User: The target is a DUF721 domain-containing protein from Sunxiuqinia, possibly a single domain of it, and the binder is a nanobody.

Target: MRRSNTQKLSDILKDYIEENRLGKKLTEVDLIASWEKVVGPMIAKYTESLRINNGTLFVKSSSPALRSELVMMKEQLKARLNEQAGEDIIKEIIFR

Starting nanobody: QVQLQESGGGLVQPGGSLRLSCAASGSFSSIGFMGWYRQAPGKQREQVATIMRRGSTLYADSVKGRFTISRDNAKNTVYLQMNSLKPEDTAVYYCNAYFLDVSDRLYDSWGQGTQVTVSS

What is the site like?

Expert: It is mostly helical. The target's Val38, Val39, Met42, Ile43, Leu66 and Met73 form a hydrophobic surface, bordered by polar residues such as Lys45, Glu69 and Gln76. Numbering is sequential along each chain, with no antibody scheme. All structures and binding effects here are model predictions, and experiments might show otherwise.

User: With the starting nanobody as the baseline, does R53A+L58S bind better or worse?

Expert: Far worse, by prediction, and it has no reliable pose. In the baseline's CDR2, the backbone of Arg53 hydrogen-bonds to target Glu69, while Leu58 rests on target Met42, Ile43 and Tyr46. Alanine keeps its backbone, so losing leucine's hydrophobic bulk is the likelier cause, though neither mutation is isolated.

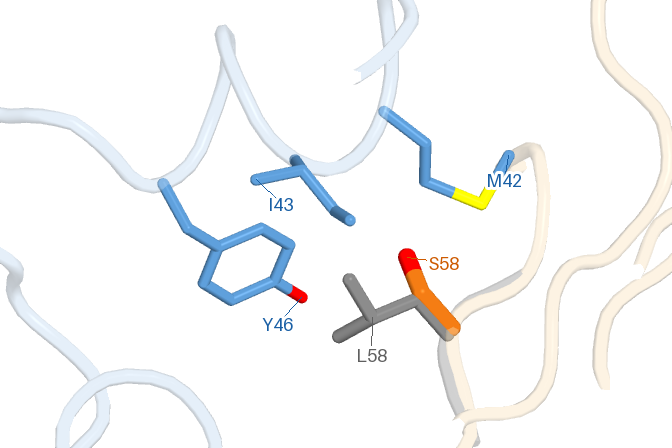
L58S, laid onto the earlier pose near Met42, Ile43 and Tyr46, with the old side chain gray, the new one orange and target residues blue. Dashes in these pictures mark polar contacts in a single prediction; the text counts only contacts that most of the models share.

User: Is the effect of L100I on affinity positive, negative or null?

Expert: Positive in the model, making this the new baseline. Both side chains at this CDR3 position lie against target Gln76, so the contacts don't explain the gain.

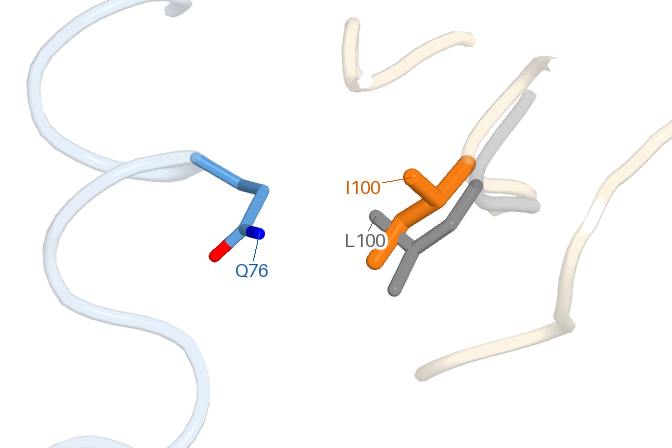
L100I beside target Gln76.

User: Does R54L+G55R+R105T disrupt association?

Expert: Yes, predicted association is severely disrupted, with no dependable pose. The baseline's Arg54 lies on target Glu69 and Met72, its Gly55 backbone bonds to Glu69, and its Arg105 in CDR3 pairs with target Glu83. Losing that salt bridge or crowding the CDR2 turn could each be responsible.

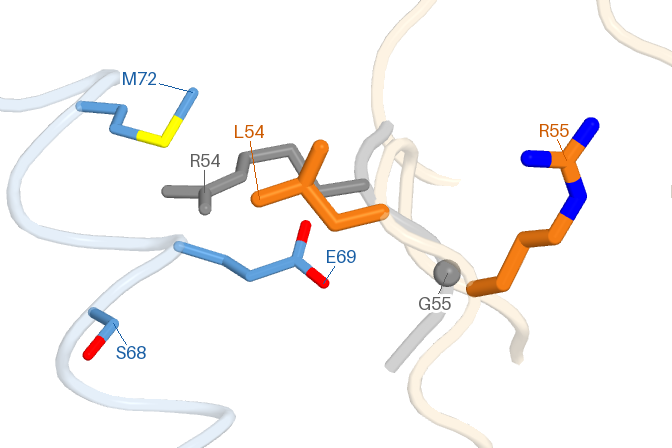
R54L and G55R near target Ser68, Glu69 and Met72.

User: Does binding rise after G32I+T50I+R105G?

Expert: No, predicted binding falls sharply, and the pose is unresolved. In the baseline, Gly32 in CDR1 grazes target Met73 and Thr50 in CDR2 meets target Met42. The bridge to target Glu83 is again removed, but the two added isoleucines prevent pinning the loss on it.

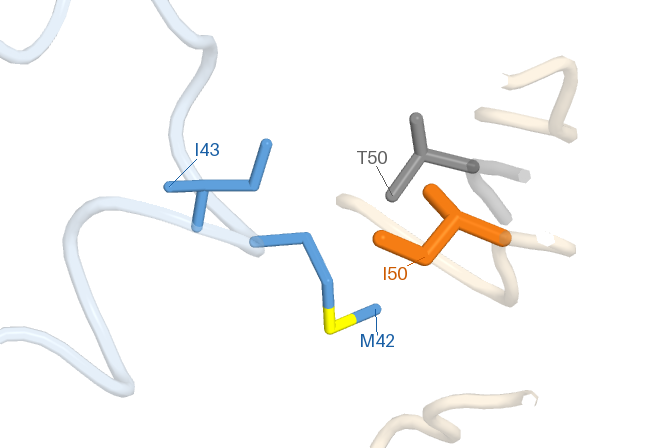
T50I near target Met42 and Ile43.

User: Would D104N bind less well than the baseline?

Expert: No, about as well by prediction, so the baseline stays. Asparagine keeps this CDR3 position's hydrogen bond to target Gln76 and adds some packing there. A neutral amide partner apparently has no need of aspartate's charge.

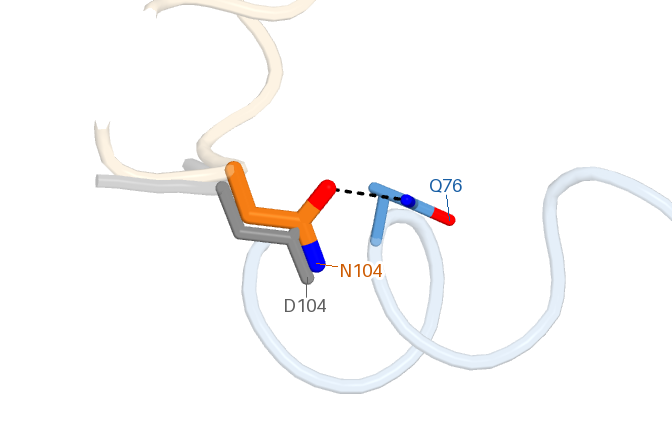
D104N beside target Gln76.

User: Give a verdict on G32I+R54Y+S56Y: tighter, looser or the same?

Expert: Much looser, as modelled. Ile32 reaches target Met73, and Tyr54 retains packing on target Glu69 and Met72 but loses the backbone bond. Tyr56 trades serine's bonds to Glu69 for a bond to target Ser63 and contact with Ala65. Elsewhere, binder Phe33, Leu58 and Tyr98 each lose a contact, suggesting that the combined bulk unseats the nanobody.

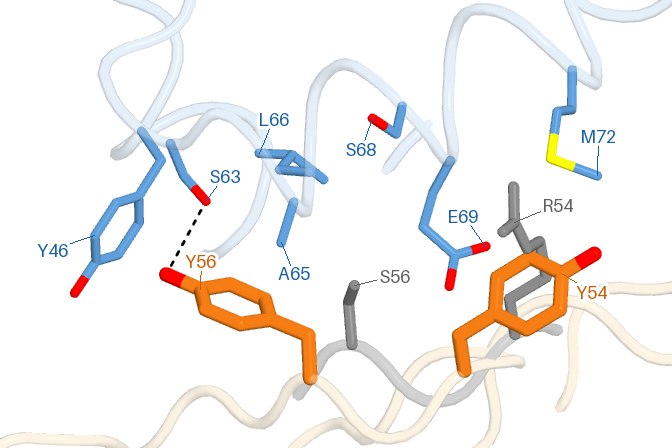
S56Y and R54Y near target Ser63, Ala65, Glu69 and Met72.

User: I'm deciding whether to order F33V. Is it better or worse?

Expert: It is predicted to be far worse, with no trustworthy pose. Phe33 in CDR1 spans target Val39, Ile43, Leu70 and Met73. Valine is hydrophobic too, but probably too short to fill that space.

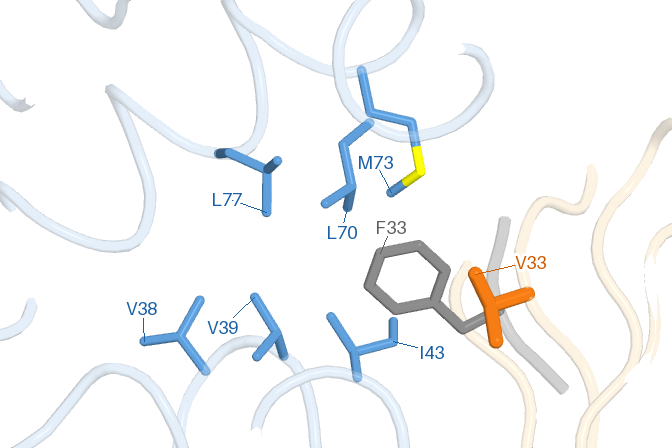
F33V among target Val39, Ile43, Leu70 and Met73.

User: What is the effect of T50I+S56Y+D104N on affinity?

Expert: The computed effect is positive, and this mutant becomes the baseline. Position 50 shifts from target Met42 to Ile43, a good nonpolar match for isoleucine. Tyr56 bonds to target Ser63, covers Ala65, Leu66 and Glu69, and keeps a backbone bond to Glu69. Asn104 holds target Gln76 as it does alone, where it is neutral, so the CDR2 pair probably supplies the gain. Both also appear in earlier losing mutants, so context matters.

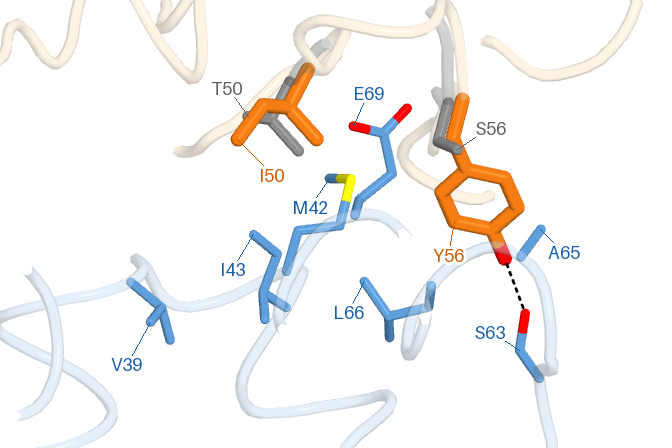
S56Y and T50I near target Ile43, Ser63, Ala65, Leu66 and Glu69.

User: Does R54G disrupt association?

Expert: No, predicted association is essentially unaffected, and the baseline keeps arginine. Glycine gives up a bond to target Ser68 and packing on Glu69 and Met72. Its own backbone bond to Glu69 survives, though that of binder Arg53 goes. The Arg54 side chain seems dispensable here despite its contacts.

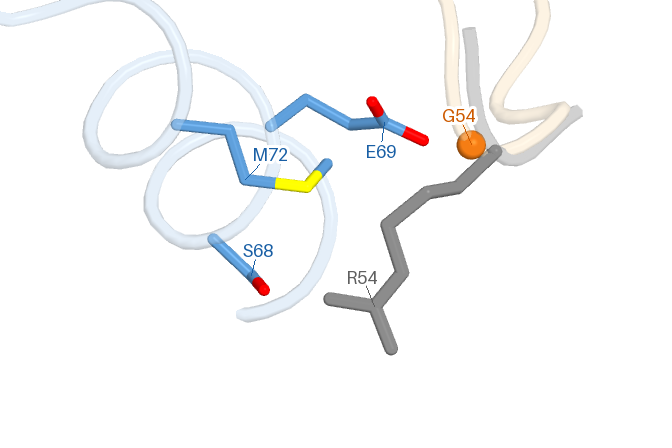
R54G near target Ser68, Glu69 and Met72.

User: Does binding rise after G32P+M52F?

Expert: Yes, it rises in the prediction, and both mutations join the baseline. Pro32 settles on target Met73, which glycine only brushes. Phe52 in CDR2 keeps methionine's contacts with target Ile43, Leu66 and Glu69 and adds Met73. Binder Tyr98 and Leu106 also gain target Val39 and Leu77, respectively. Fuller hydrophobic packing seems to outweigh the loss of backbone bonds from binder residues 53 to 55 to Glu69, though the credit can't be divided.

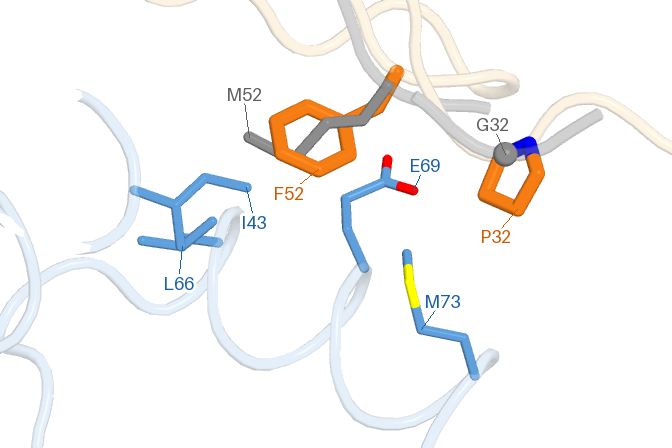
M52F and G32P near target Ile43, Leu66, Glu69 and Met73.

User: Would F33W+R53K bind less well?

Expert: No, it is expected to bind about as well, leaving the baseline unchanged. Trp33 keeps target Ile43 but loses Met73, which binder Ile100 picks up, while binder Leu106 leaves target Leu77. Lys53 makes no lasting contact, but arginine there only skims target Glu69 and Met72. A larger aromatic at 33 appears tolerable.

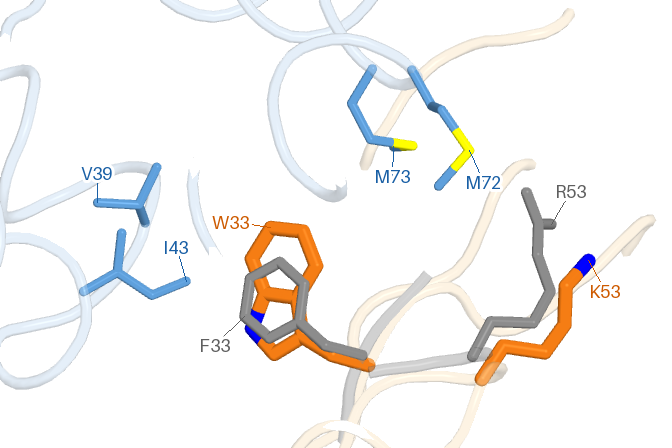
F33W and R53K near target Ile43, Met72 and Met73.

User: Is Y56V+Y98I tighter, looser or the same?

Expert: Looser, the model says. Val56 retains target Ala65 and Glu69 but loses Leu66 and the Ser63 bond. In CDR3, Tyr98 bonds to the backbone of target Val38 and packs against Val38 and Val39, whereas isoleucine hardly reaches Val38. Both replacements lack tyrosine's length and hydroxyl, so either could contribute.

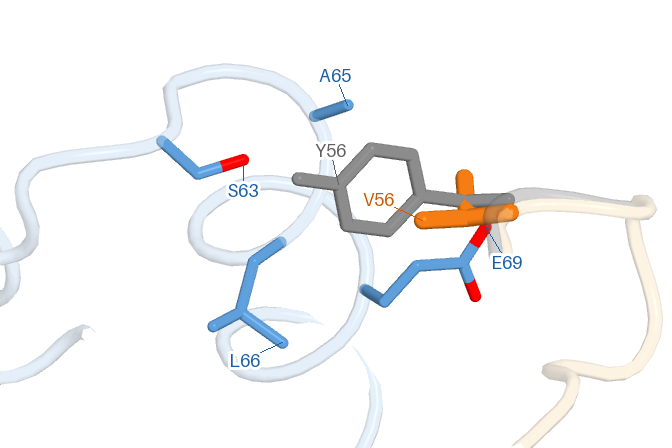
Y56V near target Ser63, Ala65, Leu66 and Glu69.

User: Does Y59F bind better or worse?

Expert: Neither, it is predicted to be about the same and isn't carried forward. Tyr59 in CDR2 only grazes target Met42 and Tyr46, and phenylalanine still grazes Met42. This peripheral hydroxyl seems to matter little.

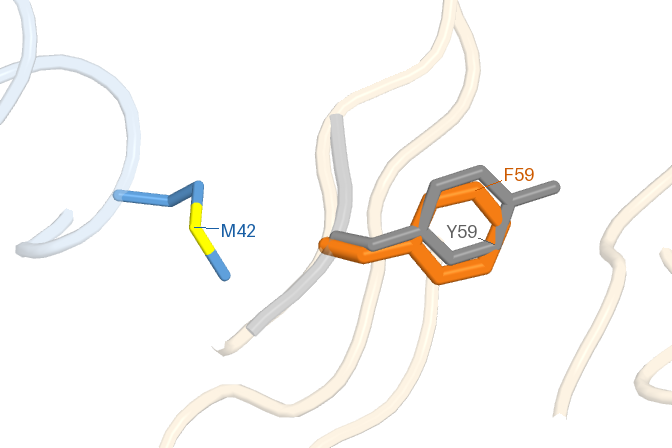
Y59F beside target Met42.

User: Is R53S+R54Y+Y98K positive, negative or null for affinity?

Expert: Negative, as computed. Position 53 stays marginal. Tyr54 keeps packing on target Glu69 but loses arginine's salt bridge to it, along with Ser68 and Met72. Lys98 preserves the backbone bond to target Val38 and contact with Val39, but not the packing on Val38. Smaller shifts elsewhere go both ways. Since glycine at 54 is tolerated in an earlier baseline, the missing ring at 98 or an awkward ring at 54 may matter more than the lost arginine.

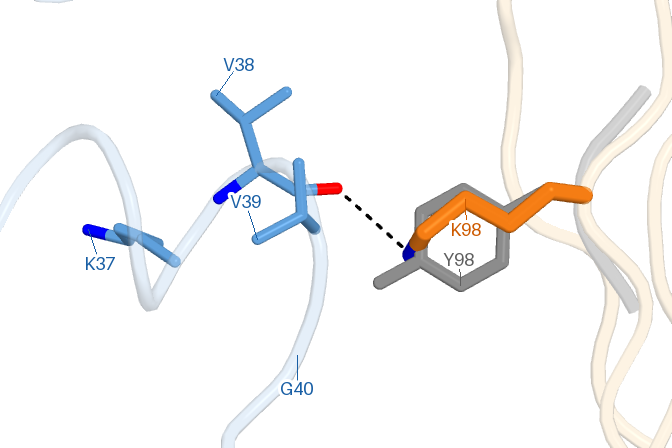
Y98K near target Val38 and Val39.

User: Does F33R disrupt association?

Expert: Yes, the predicted association weakens. Arginine bonds to the backbone of target Val39 but gives up Ile43 and Met73. Binder Ile50 gains target Met42, while binder Tyr37, Tyr98 and Asn104 each lose packing. A charged group probably suits this hydrophobic patch poorly.

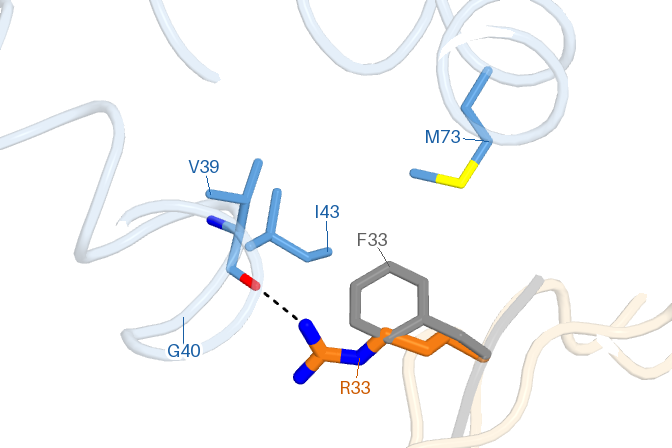
F33R near target Val39, Ile43 and Met73.

User: Does binding rise after I50T+Y56F+I100F?

Expert: No, modelled binding falls. Thr50 leaves target Ile43 and only brushes Met42. Phe56 packs as tyrosine does but cannot bond to target Ser63. Phe100 adds target Met73 to its Gln76 contact, while binder Leu106 loses Gln76 and Leu77 and gains a backbone bond to target Arg80. Any of the three mutations could contribute.

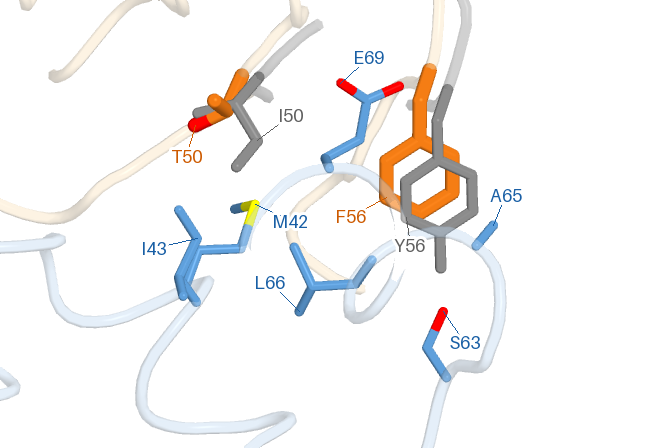
Y56F and I50T near target Met42, Ile43, Ser63 and Leu66.

User: Would I50T+I100T bind less well?

Expert: Yes, less well by prediction. Thr50 again loses target Ile43, Thr100 makes only faint contact with target Gln76, and binder Leu106 loses target Leu77. Smaller, more polar side chains seem to leave these spots underfilled, though their effects aren't separated.

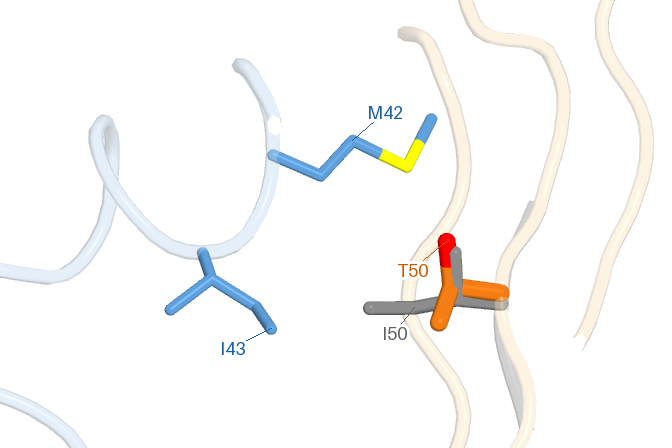
I50T near target Met42 and Ile43.

User: Which design is best overall?

Expert: The baseline carrying G32P+T50I+M52F+S56Y+L100I+D104N. Its predicted binding is far better than the starting nanobody's, and its modelled interface is confident.

Final nanobody: QVQLQESGGGLVQPGGSLRLSCAASGSFSSIPFMGWYRQAPGKQREQVAIIFRRGYTLYADSVKGRFTISRDNAKNTVYLQMNSLKPEDTAVYYCNAYFIDVSNRLYDSWGQGTQVTVSS

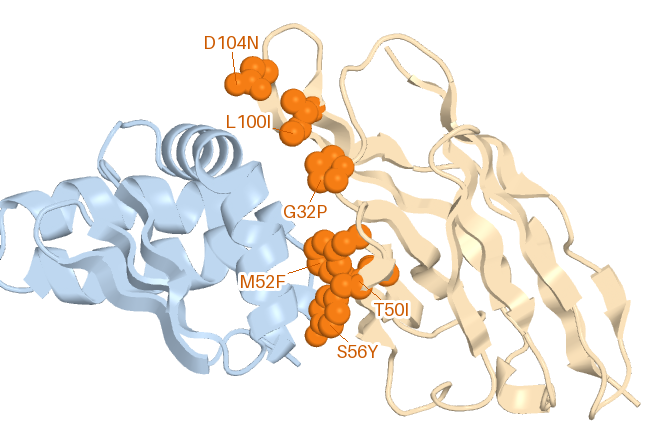
The whole final complex, with the target pale blue, the binder pale orange and side chains that differ from the start as orange spheres.

User: What does this target want from a binder?

Expert: The predictions favor nonpolar coverage of target Ile43, Leu66 and Met73, using an aromatic at binder position 33 together with Pro32, Ile50 and Phe52. They also favor binder tyrosines at 56 and 98, which combine packing with hydrogen bonds to target Ser63 and the Val38 backbone, and isoleucine at 100 against target Gln76. Of these, only positions 33 and 100 are tested alone.

Binder Leu58 on target Met42 and Tyr46, and binder Arg105 opposite target Glu83, look worth keeping, although the evidence comes from combined mutations. The nanobody's framework adds untested contacts, with Tyr37 and Gln47 at target Pro41 and Asp61 paired with target Lys45. Binder positions 53, 59 and 104 accept conservative changes, and 54 accepts glycine.

The predictions disfavor valine or arginine at 33. They also lean against combinations that put threonine back at 50, replace the tyrosines at 56 or 98, or place isoleucine at 32 or a bulky uncharged residue at 54.